Substitutions in a minibinder against a Leptospira ImmA/IrrE family metallo-endopeptidase

Target sequence, possibly one domain of the protein: MNDLRRKEINAKADELRMFLELKVPLDLVQSVEKLGGRVFEDESLPFEALIKKDEKSNKFEIRLQGNHSEVRKRFSIAHEIAHLILHMNYDYKNHSWLGETEYKDSVLYRYGFTKEEYEANEFAAAFLMPAEEFKLISNKNYHSESEIYKIKPIAEYFKVSMDAVKNRGRWLQIFAWD

Starting binder, 72 residues: MPVPDGQTRPYRPDPERDRRNAEQLARYRAALEAGEITLAQFQQLFAELEEKRGVNDAALEAILDVVERFSQ

The two are predicted to dock like this:
Amino acid sequence: MNDLRRKEINAKADELRMFLELKVPLDLVQSVEKLGGRVFEDESLPFEALIKKDEKSNKFEIRLQGNHSEVRKRFSIAHEIAHLILHMNYDYKNHSWLGETEYKDSVLYRYGFTKEEYEANEFAAAFLMPAEEFKLISNKNYHSESEIYKIKPIAEYFKVSMDAVKNRGRWLQIFAWD
Amino acid sequence: MPVPDGQTRPYRPDPERDRRNAEQLARYRAALEAGEITLAQFQQLFAELEEKRGVNDAALEAILDVVERFSQ
């Protein structure tokens, strides 16, 4: 994923959040409902999550592994929304699929090490952790004497994992990579 | 100078690190293209490099292009 595409993905995430009138920390189930979808939890799911189009209703469904933590489930929902917006040609303003209705459920993107999976992770991070607010909250948790950021308060603010915060800050060029 | 989990240092540009990482990635790509390692081994080596040393967007884009070519 190049720098221009990364900026585009961040802008798309911001645009969606503003359209849905969402506040940090986001209510992801409500986000899905506003988009015209439904969330299901399934303890027997053999992978993290998936999104697919329901052929009868023309709505989408997100299915989650039910045995994961709440922060993990929230990121999984955001990740599947990313596929919907970036990779499945869904028109969220009209609750419809654009153009030719060629779509793939998100399982088709998950095999291997793909551009689409990196894009979905960037979108999910940007959706949950807006860049400008992330910078402000990180600055509030910077300890100048030791020259370190405390990650846990940032993760609590956005209701995401500490790993998600670390990755967000690295790609935003706020946190060191080591 | 590693930091404890739950803490991190500010970002600092490090062109020498970036050059070393690019050189290491070029070696992994050469090994893959020569058939000395598999695509799965290449992906694991890249993931280890990314996690431990970081990569930039240019390096990531180059690697994803290689993976696409070998996944055809």
């Amino acid at each position: 994923m190049n720098d221009l595409r990364r900026k585009e993905i961040n802008a798309k995430a911001d645009e969606l959040r503003m359209f849905l009138e969402l506040k940090v920390p986001l209510d992801l189930v409500q986000s899905v409902e506003k988009l015209g979808g439904r969330v299901f939890e399934d303890e027997s799911l053999p992978f993290e999550a998936l999104i697919k189009k329901d052929e009868k209703s023309n709505k989408f469904e997100i299915r989650l592994q039910g045995n994961h933590s709440e922060v993990r489930k929230r990121f999984s929902i955001a990740h599947e929304i990313a596929h919907l917006i970036l990779h499945m040609n869904y028109d969220y303003k009209n609750h419809s699929w654009l153009g030719e209705t060629e779509y793939k459920d998100s399982v088709l993107y998950r095999y291997g090490f793909t551009k689409e999976e990196y894009e979905a992770n960037e979108f999910a991070a940007a959706f949950l952790m807006p860049a400008e607010e992330f910078k402000l909250i990180s600055n509030k948790n910077y300890h100048s004497e030791s020259e370190i950021y405390k990650i846990k308060p940032i993760a609590e603010y956005f209701k995401v994992s500490m790993d998600a915060v670390k990755n967000r800050g690295r790609w935003l060029q706020i946190f060191a990579w080591d | 100078m590693p930091v404890p989990d739950g803490q991190t240092r500010p970002y600092r540009p490090d062109p020498e690190r970036d050059r070393r990482n690019a050189e290491q990635l070029a070696r992994y790509r050469a090994a893959l293209e020569a058939g000395e390692i598999t695509l799965a081994q290449f992906q694991q080596l890249f993931a280890e490099l990314e996690e431990k040393r970081g990569v930039n967007d240019a390096a990531l884009e180059a690697i994803l292009d290689v993976v696409e070519r070998f996944s055809q």

The site has two parts. A loop at binder positions 6 to 11 hydrogen bonds, backbone to backbone, with target Y149, I151, I174 and A176. The binder's second and third helices lie against target F113, Y118 and W171, with salt bridges to target R6 and K115. All structures and effects on binding here come from computation, not experiment.

The first trial is T8V/P10V/E61D. T8 packs against target Y149, I151 and F175, P10 against target Y142 and Y149, and E61 hydrogen bonds to target N2. The model expects binding to hold, and the starting design stays. V8 adds target K166, V10 trades target Y142 for E147, and D61 moves to target M1. These exchanges may simply balance out.

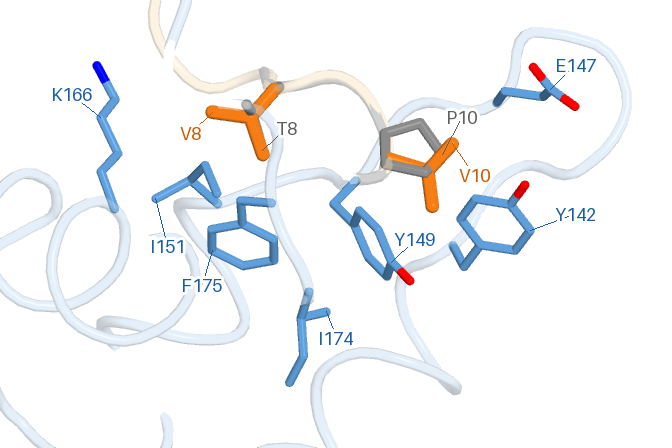
T8V/P10V near target Y149, I151 and E147, with old side chains gray, new ones orange and target residues blue. Only one of the repeated predictions is pictured each time, with dashes for its possible hydrogen bonds; the text follows the consensus of the predictions, so the two can differ.

Next comes T8P/R17L/E68V. T8 makes a backbone bond with target Y149, R17 grazes target W177, and E68 pairs with target K115. The binder is predicted to bind much less strongly, and no reliable complex emerges. Proline lacks a backbone NH and valine a charge, so both the loop pairing and the salt bridge could suffer.

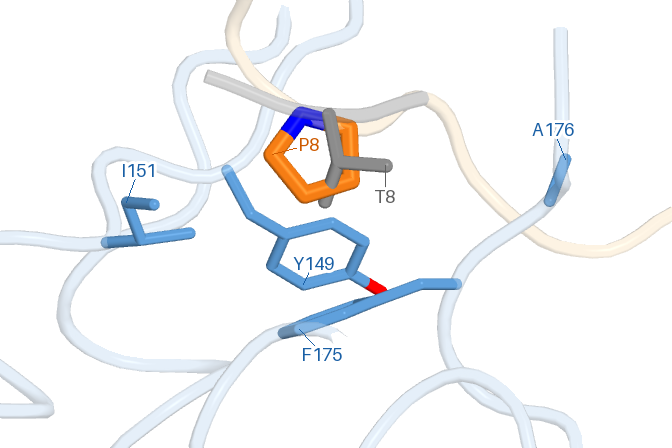
T8P beside target Y149, I151 and F175.

In P10F/D65E/E68D, P10 rests on target Y142 and Y149, while both acids pair with target K115. The predicted interaction loses strength against the starting design. Its placement is uncertain, but since the charges are conserved, side-chain size or lost proline rigidity may matter.

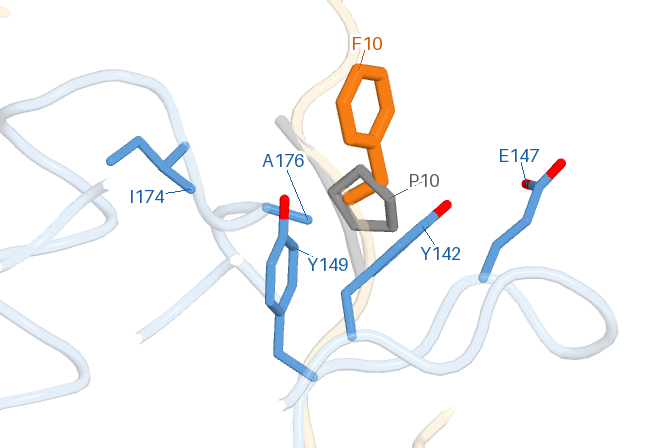
P10F beside target Y142 and Y149.

G6F/R9L/L60F changes two residues whose backbones bond to target I151 and A176, plus L60, which packs on target Y118 and W171. Predicted affinity goes down sharply. Crowding by the new rings is possible, though there is no trustworthy structure to check.

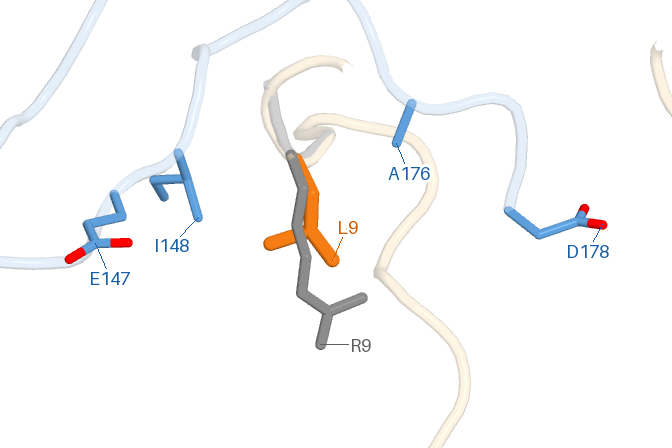
R9L near target A176 and D178.

Now take Y11W/D57E/I63V. Y11 lies on target Q173, I174 and F175, D57 pairs with target R6 and packs on target W171, and I63 brushes target F113. Here we see tighter predicted binding, making this the best design so far. W11 and E57 keep their predecessors' partners, V63 has no lasting contact, and binder E50 picks up target W177. The larger indole may cover its patch better, but no substitution is isolated.

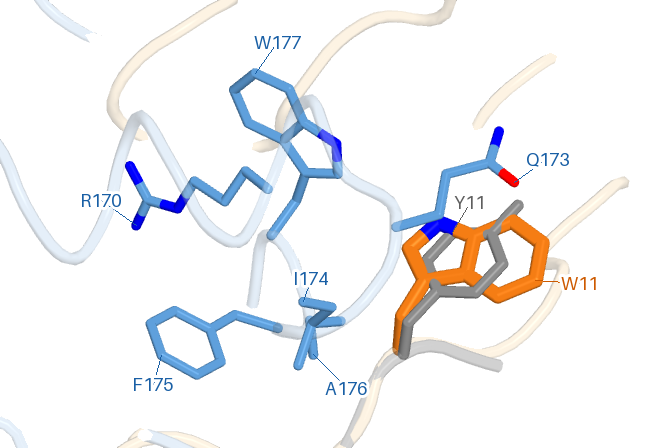
Y11W against target Q173, I174 and F175.

On that background comes Q7L/Q43N/E50Y/E57L. Q7 packs on target I148 and K150, Q43 and E50 hydrogen bond to target F113 and Y118 respectively, and E57 pairs with target R6. The model expects binding to fall. L7 keeps its partners, but N43 and Y50 offer only packing, L57 touches just target D3, and binder V55 and L60 leave target W171. Lost polar bonds and poorer packing probably both contribute.

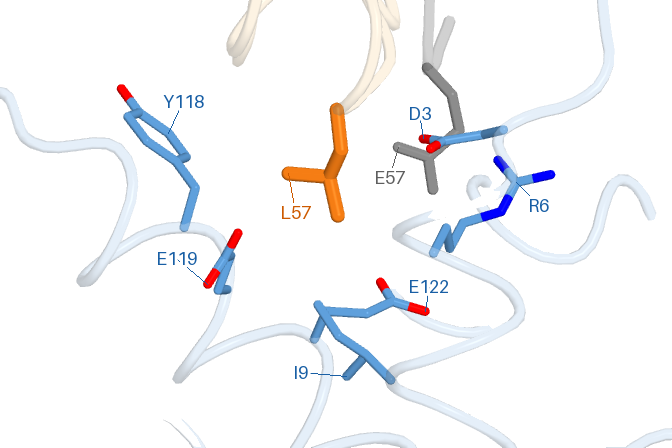
E57L near target D3 and R6, with the old binder overlaid on the new pose.

In G6D/T8V/R27E/Y28W, G6 and T8 bond to the backbone of target I151 and Y149, while R27 and Y28 have no regular target contact. The binder is predicted to bind more strongly and becomes the best design so far. Both backbone bonds survive, V8 adds target K166, and binder D5 gains a backbone hydrogen bond to that lysine. E27 and W28 stay off the interface. A better seated loop is plausible, though T8V also appeared in the neutral first trial and cannot take sole credit.

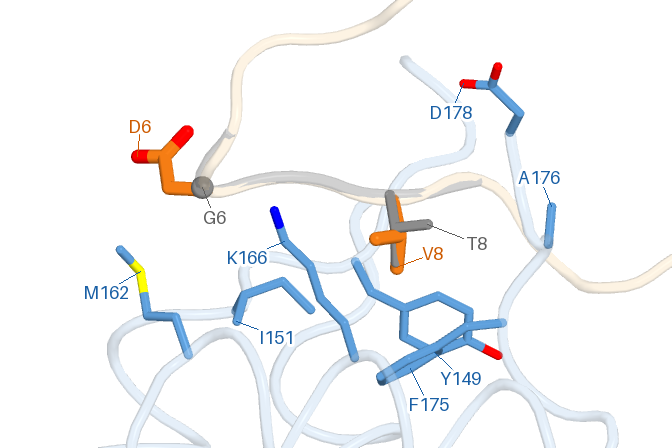
T8V/G6D near target Y149, I151 and K166.

Then comes Q7K/E50D/E57M. Q7 touches target I148, E50 meets target Y118 and W177, and E57 pairs with target R6. The modelled interaction is far weaker than that of the best design so far. K7 adds target K150 and M57 spreads onto target M1 and N2, but the salt bridge is gone and D50 loses the bond to target Y118. Extra packing apparently cannot make up for these losses.

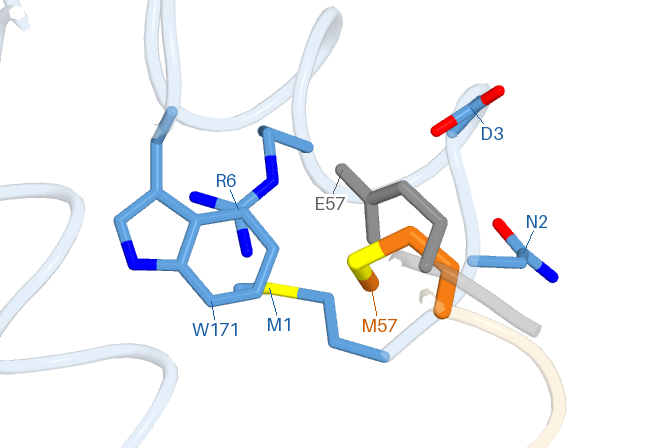
E57M among target M1, N2, R6 and W171.

D5Q/V8M/W11N/L60M alters the bond from D5 to target K166, the packing of V8 and W11 around target F175, and that of L60 on target Y118 and W171. Computed affinity drops steeply, with no dependable pose. Asparagine covers far less surface than tryptophan, which is one suspect among several.

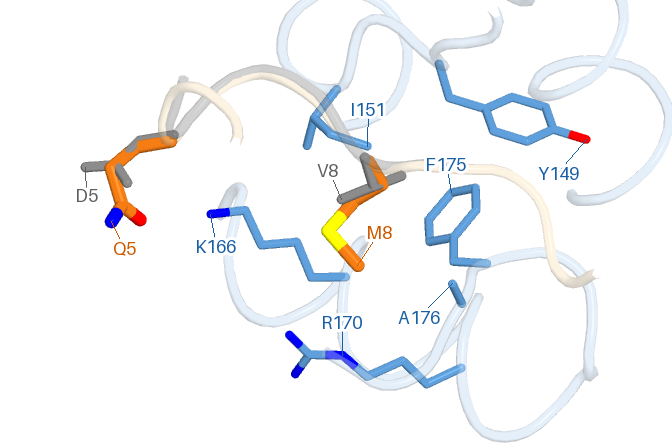
V8M/D5Q near target Y149, I151 and K166.

In D5Y/R9I/W11Y/V67Y, D5 and R9 make backbone bonds with target K166 and A176, W11 covers target Q173 to F175, and V67 skims target F113. The prediction is much looser binding. Yet the backbone bonds persist, Y5 adds target M162 and D163, I9 packs on target A176, and Y67 on target F113. Binder E50 loses target W177, but the contacts hardly explain so large a drop.

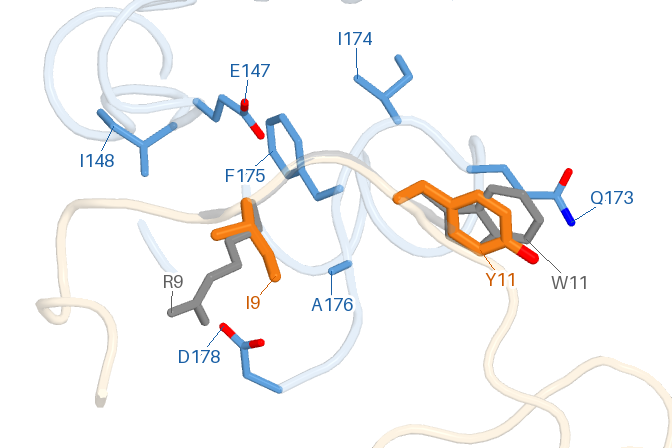
W11Y/R9I near target I174, F175 and A176.

P10I/W11Y/A47P replaces P10 on target Y142 and Y149, W11 on target Q173 to F175, and A47 on target F113. The model expects binding to fall a long way. I10 and binder R12 gain target E147 and Y11 keeps the same partners, while P47 scarcely reaches target F113. Proline may distort the second helix, and the smaller ring at 11 may also cost something.

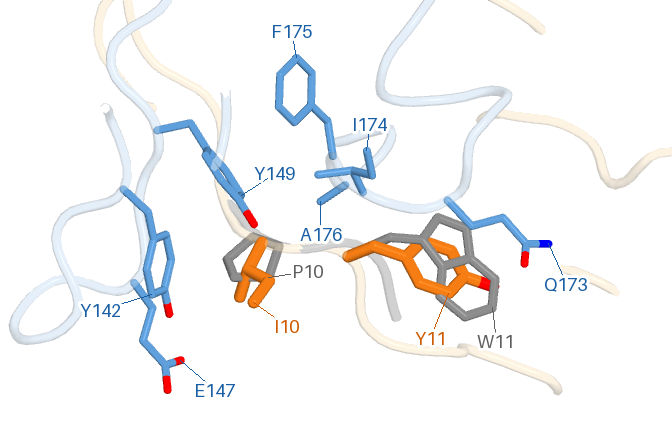
P10I/W11Y near target Y142, Y149 and F175.

Next is E50D/G54F/V55S. E50 meets target Y118 and W177, G54 lightly touches target W177, and V55 packs on target W171. The binder is predicted to bind far less strongly. D50 loses steady contact, F54 only skims the two tryptophans, and S55 shifts to target W177. As with the earlier E50D, aspartate looks too short.

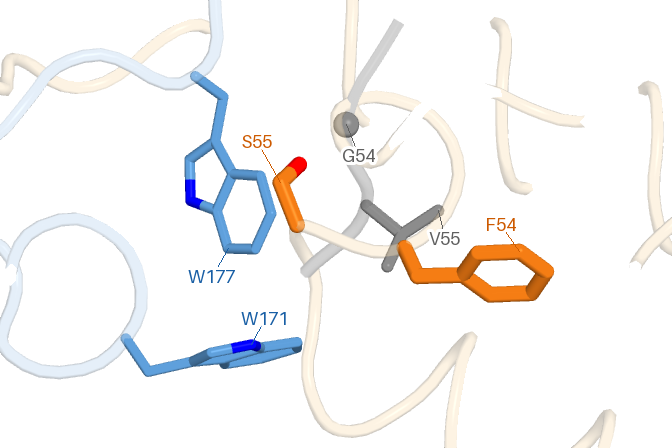
V55S/G54F beside target W171 and W177.

P10T/W11L/G54F/L60V changes P10 by target Y149, W11 by target F175, G54 near target W177, and L60 on target Y118 and W171. The predicted interaction loses a great deal of strength, and the binder cannot be placed with confidence. Shrinking residues 11 and 60 may weaken both parts of the site at once.

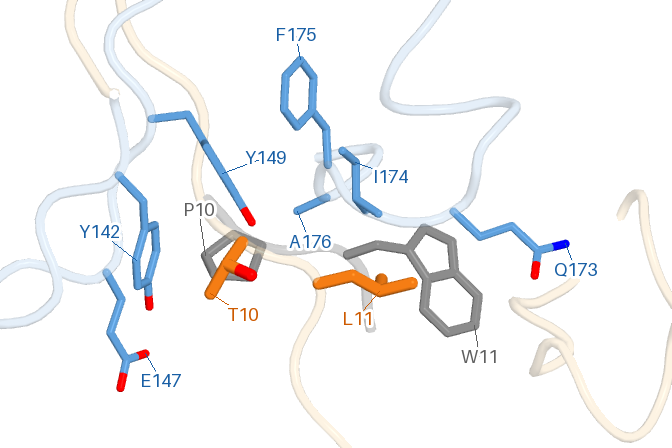
W11L/P10T near target Y149, I174 and F175.

In P10I/W11R/Q44D, P10 and W11 sit on their usual partners around target Y149 and F175, and Q44 has none. Predicted affinity goes down heavily. I10 and binder R12 again gain target E147, and R11 keeps the tryptophan's neighbors, but binder V55 leaves target W171 and L64 leaves target M1. A flexible, charged side chain probably suits the patch under position 11 less than an indole.

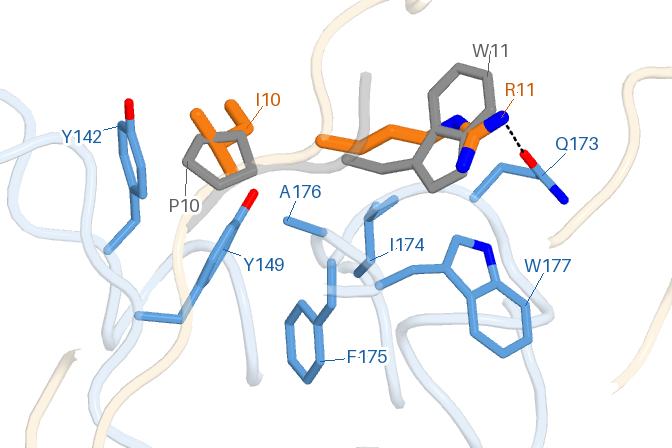
W11R/P10I near target Y149, Q173 and F175.

R17V/F46V/G54Y involves only light contacts, R17 and G54 with target W177 and F46 with target Y118. We see much looser predicted binding. Y54 packs on target W177, but both valines lose contact, and binder E50, V55 and E57 lose packing on target W177, W171 and R6 respectively. A ring at 54, or a smaller residue at 46, may displace the helices.

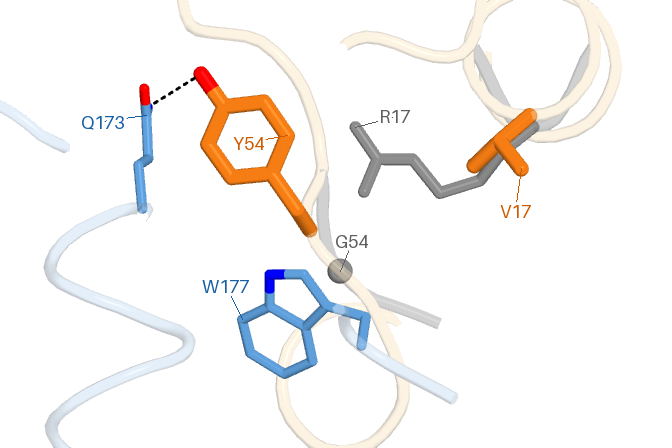
G54Y/R17V near target Q173 and W177, with the old binder overlaid on the new pose.

In E50M/V66T/R69E, E50 hydrogen bonds to target Y118 and packs on target W177, while V66 and R69 make no sustained contact. The model expects binding to rise, and these substitutions are kept. M50 gives up the hydrogen bond and packs on target F113 and W177, with T66 and E69 still off the interface. A long, flexible nonpolar chain plausibly fits among these rings better than short aspartate or rigid tyrosine, although indirect effects of the other two changes remain possible.

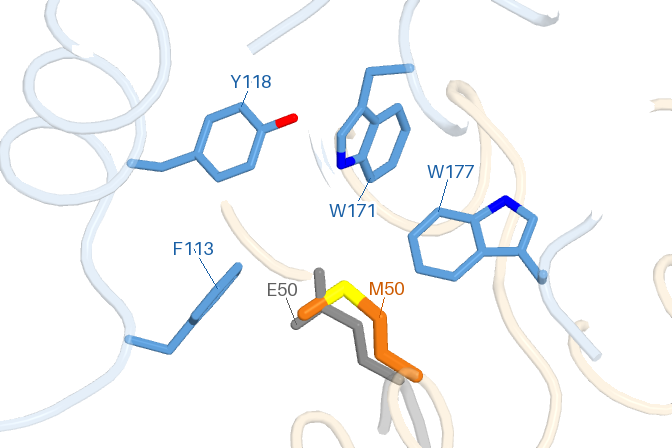
E50M among target F113, Y118, W171 and W177.

That design is the best overall, with a confidently modelled interface and much stronger predicted binding than the start. It carries G6D/T8V/Y11W/R27E/Y28W/E50M/D57E/I63V/V66T/R69E.

Final sequence: MPVPDDQVRPWRPDPERDRRNAEQLAEWRAALEAGEITLAQFQQLFAELMEKRGVNEAALEAVLDTVEEFSQ

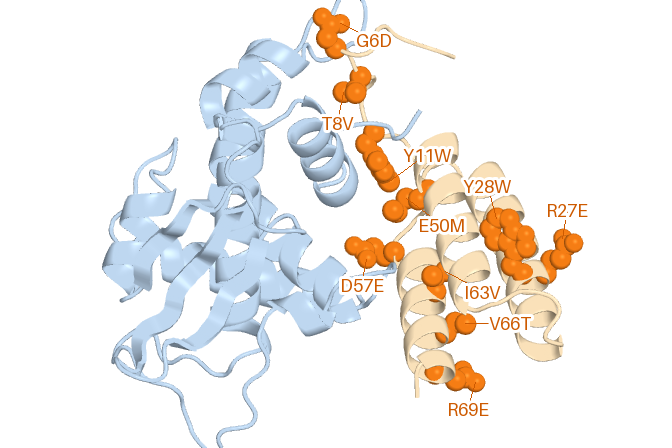
The final complex, target pale blue and binder pale orange, with side chains that differ from the start as orange spheres.

The predictions favor a binder loop that keeps its backbone bonds to target Y149, I151, I174 and A176. It works best with a small branched residue at 8, proline at 10 (valine appears tolerable), and tryptophan at 11 over target Q173 to F175. Binder D5 and R9 add salt bridges to target K166 and D178 in the final model. On the helical side, the predictions favor nonpolar F46, M50, V55, L60 and L64 against the patch formed by target F113, Y118, W171 and W177, with Q43 bonding to the backbone of target F113 and an acid at 57 facing target R6.

Since substitutions always come in groups, the warnings are tentative. The predictions argue against proline at binder 8 or 47, replacing W11, aspartate at 50, a ring at 54, an uncharged residue at 57, and changing L60.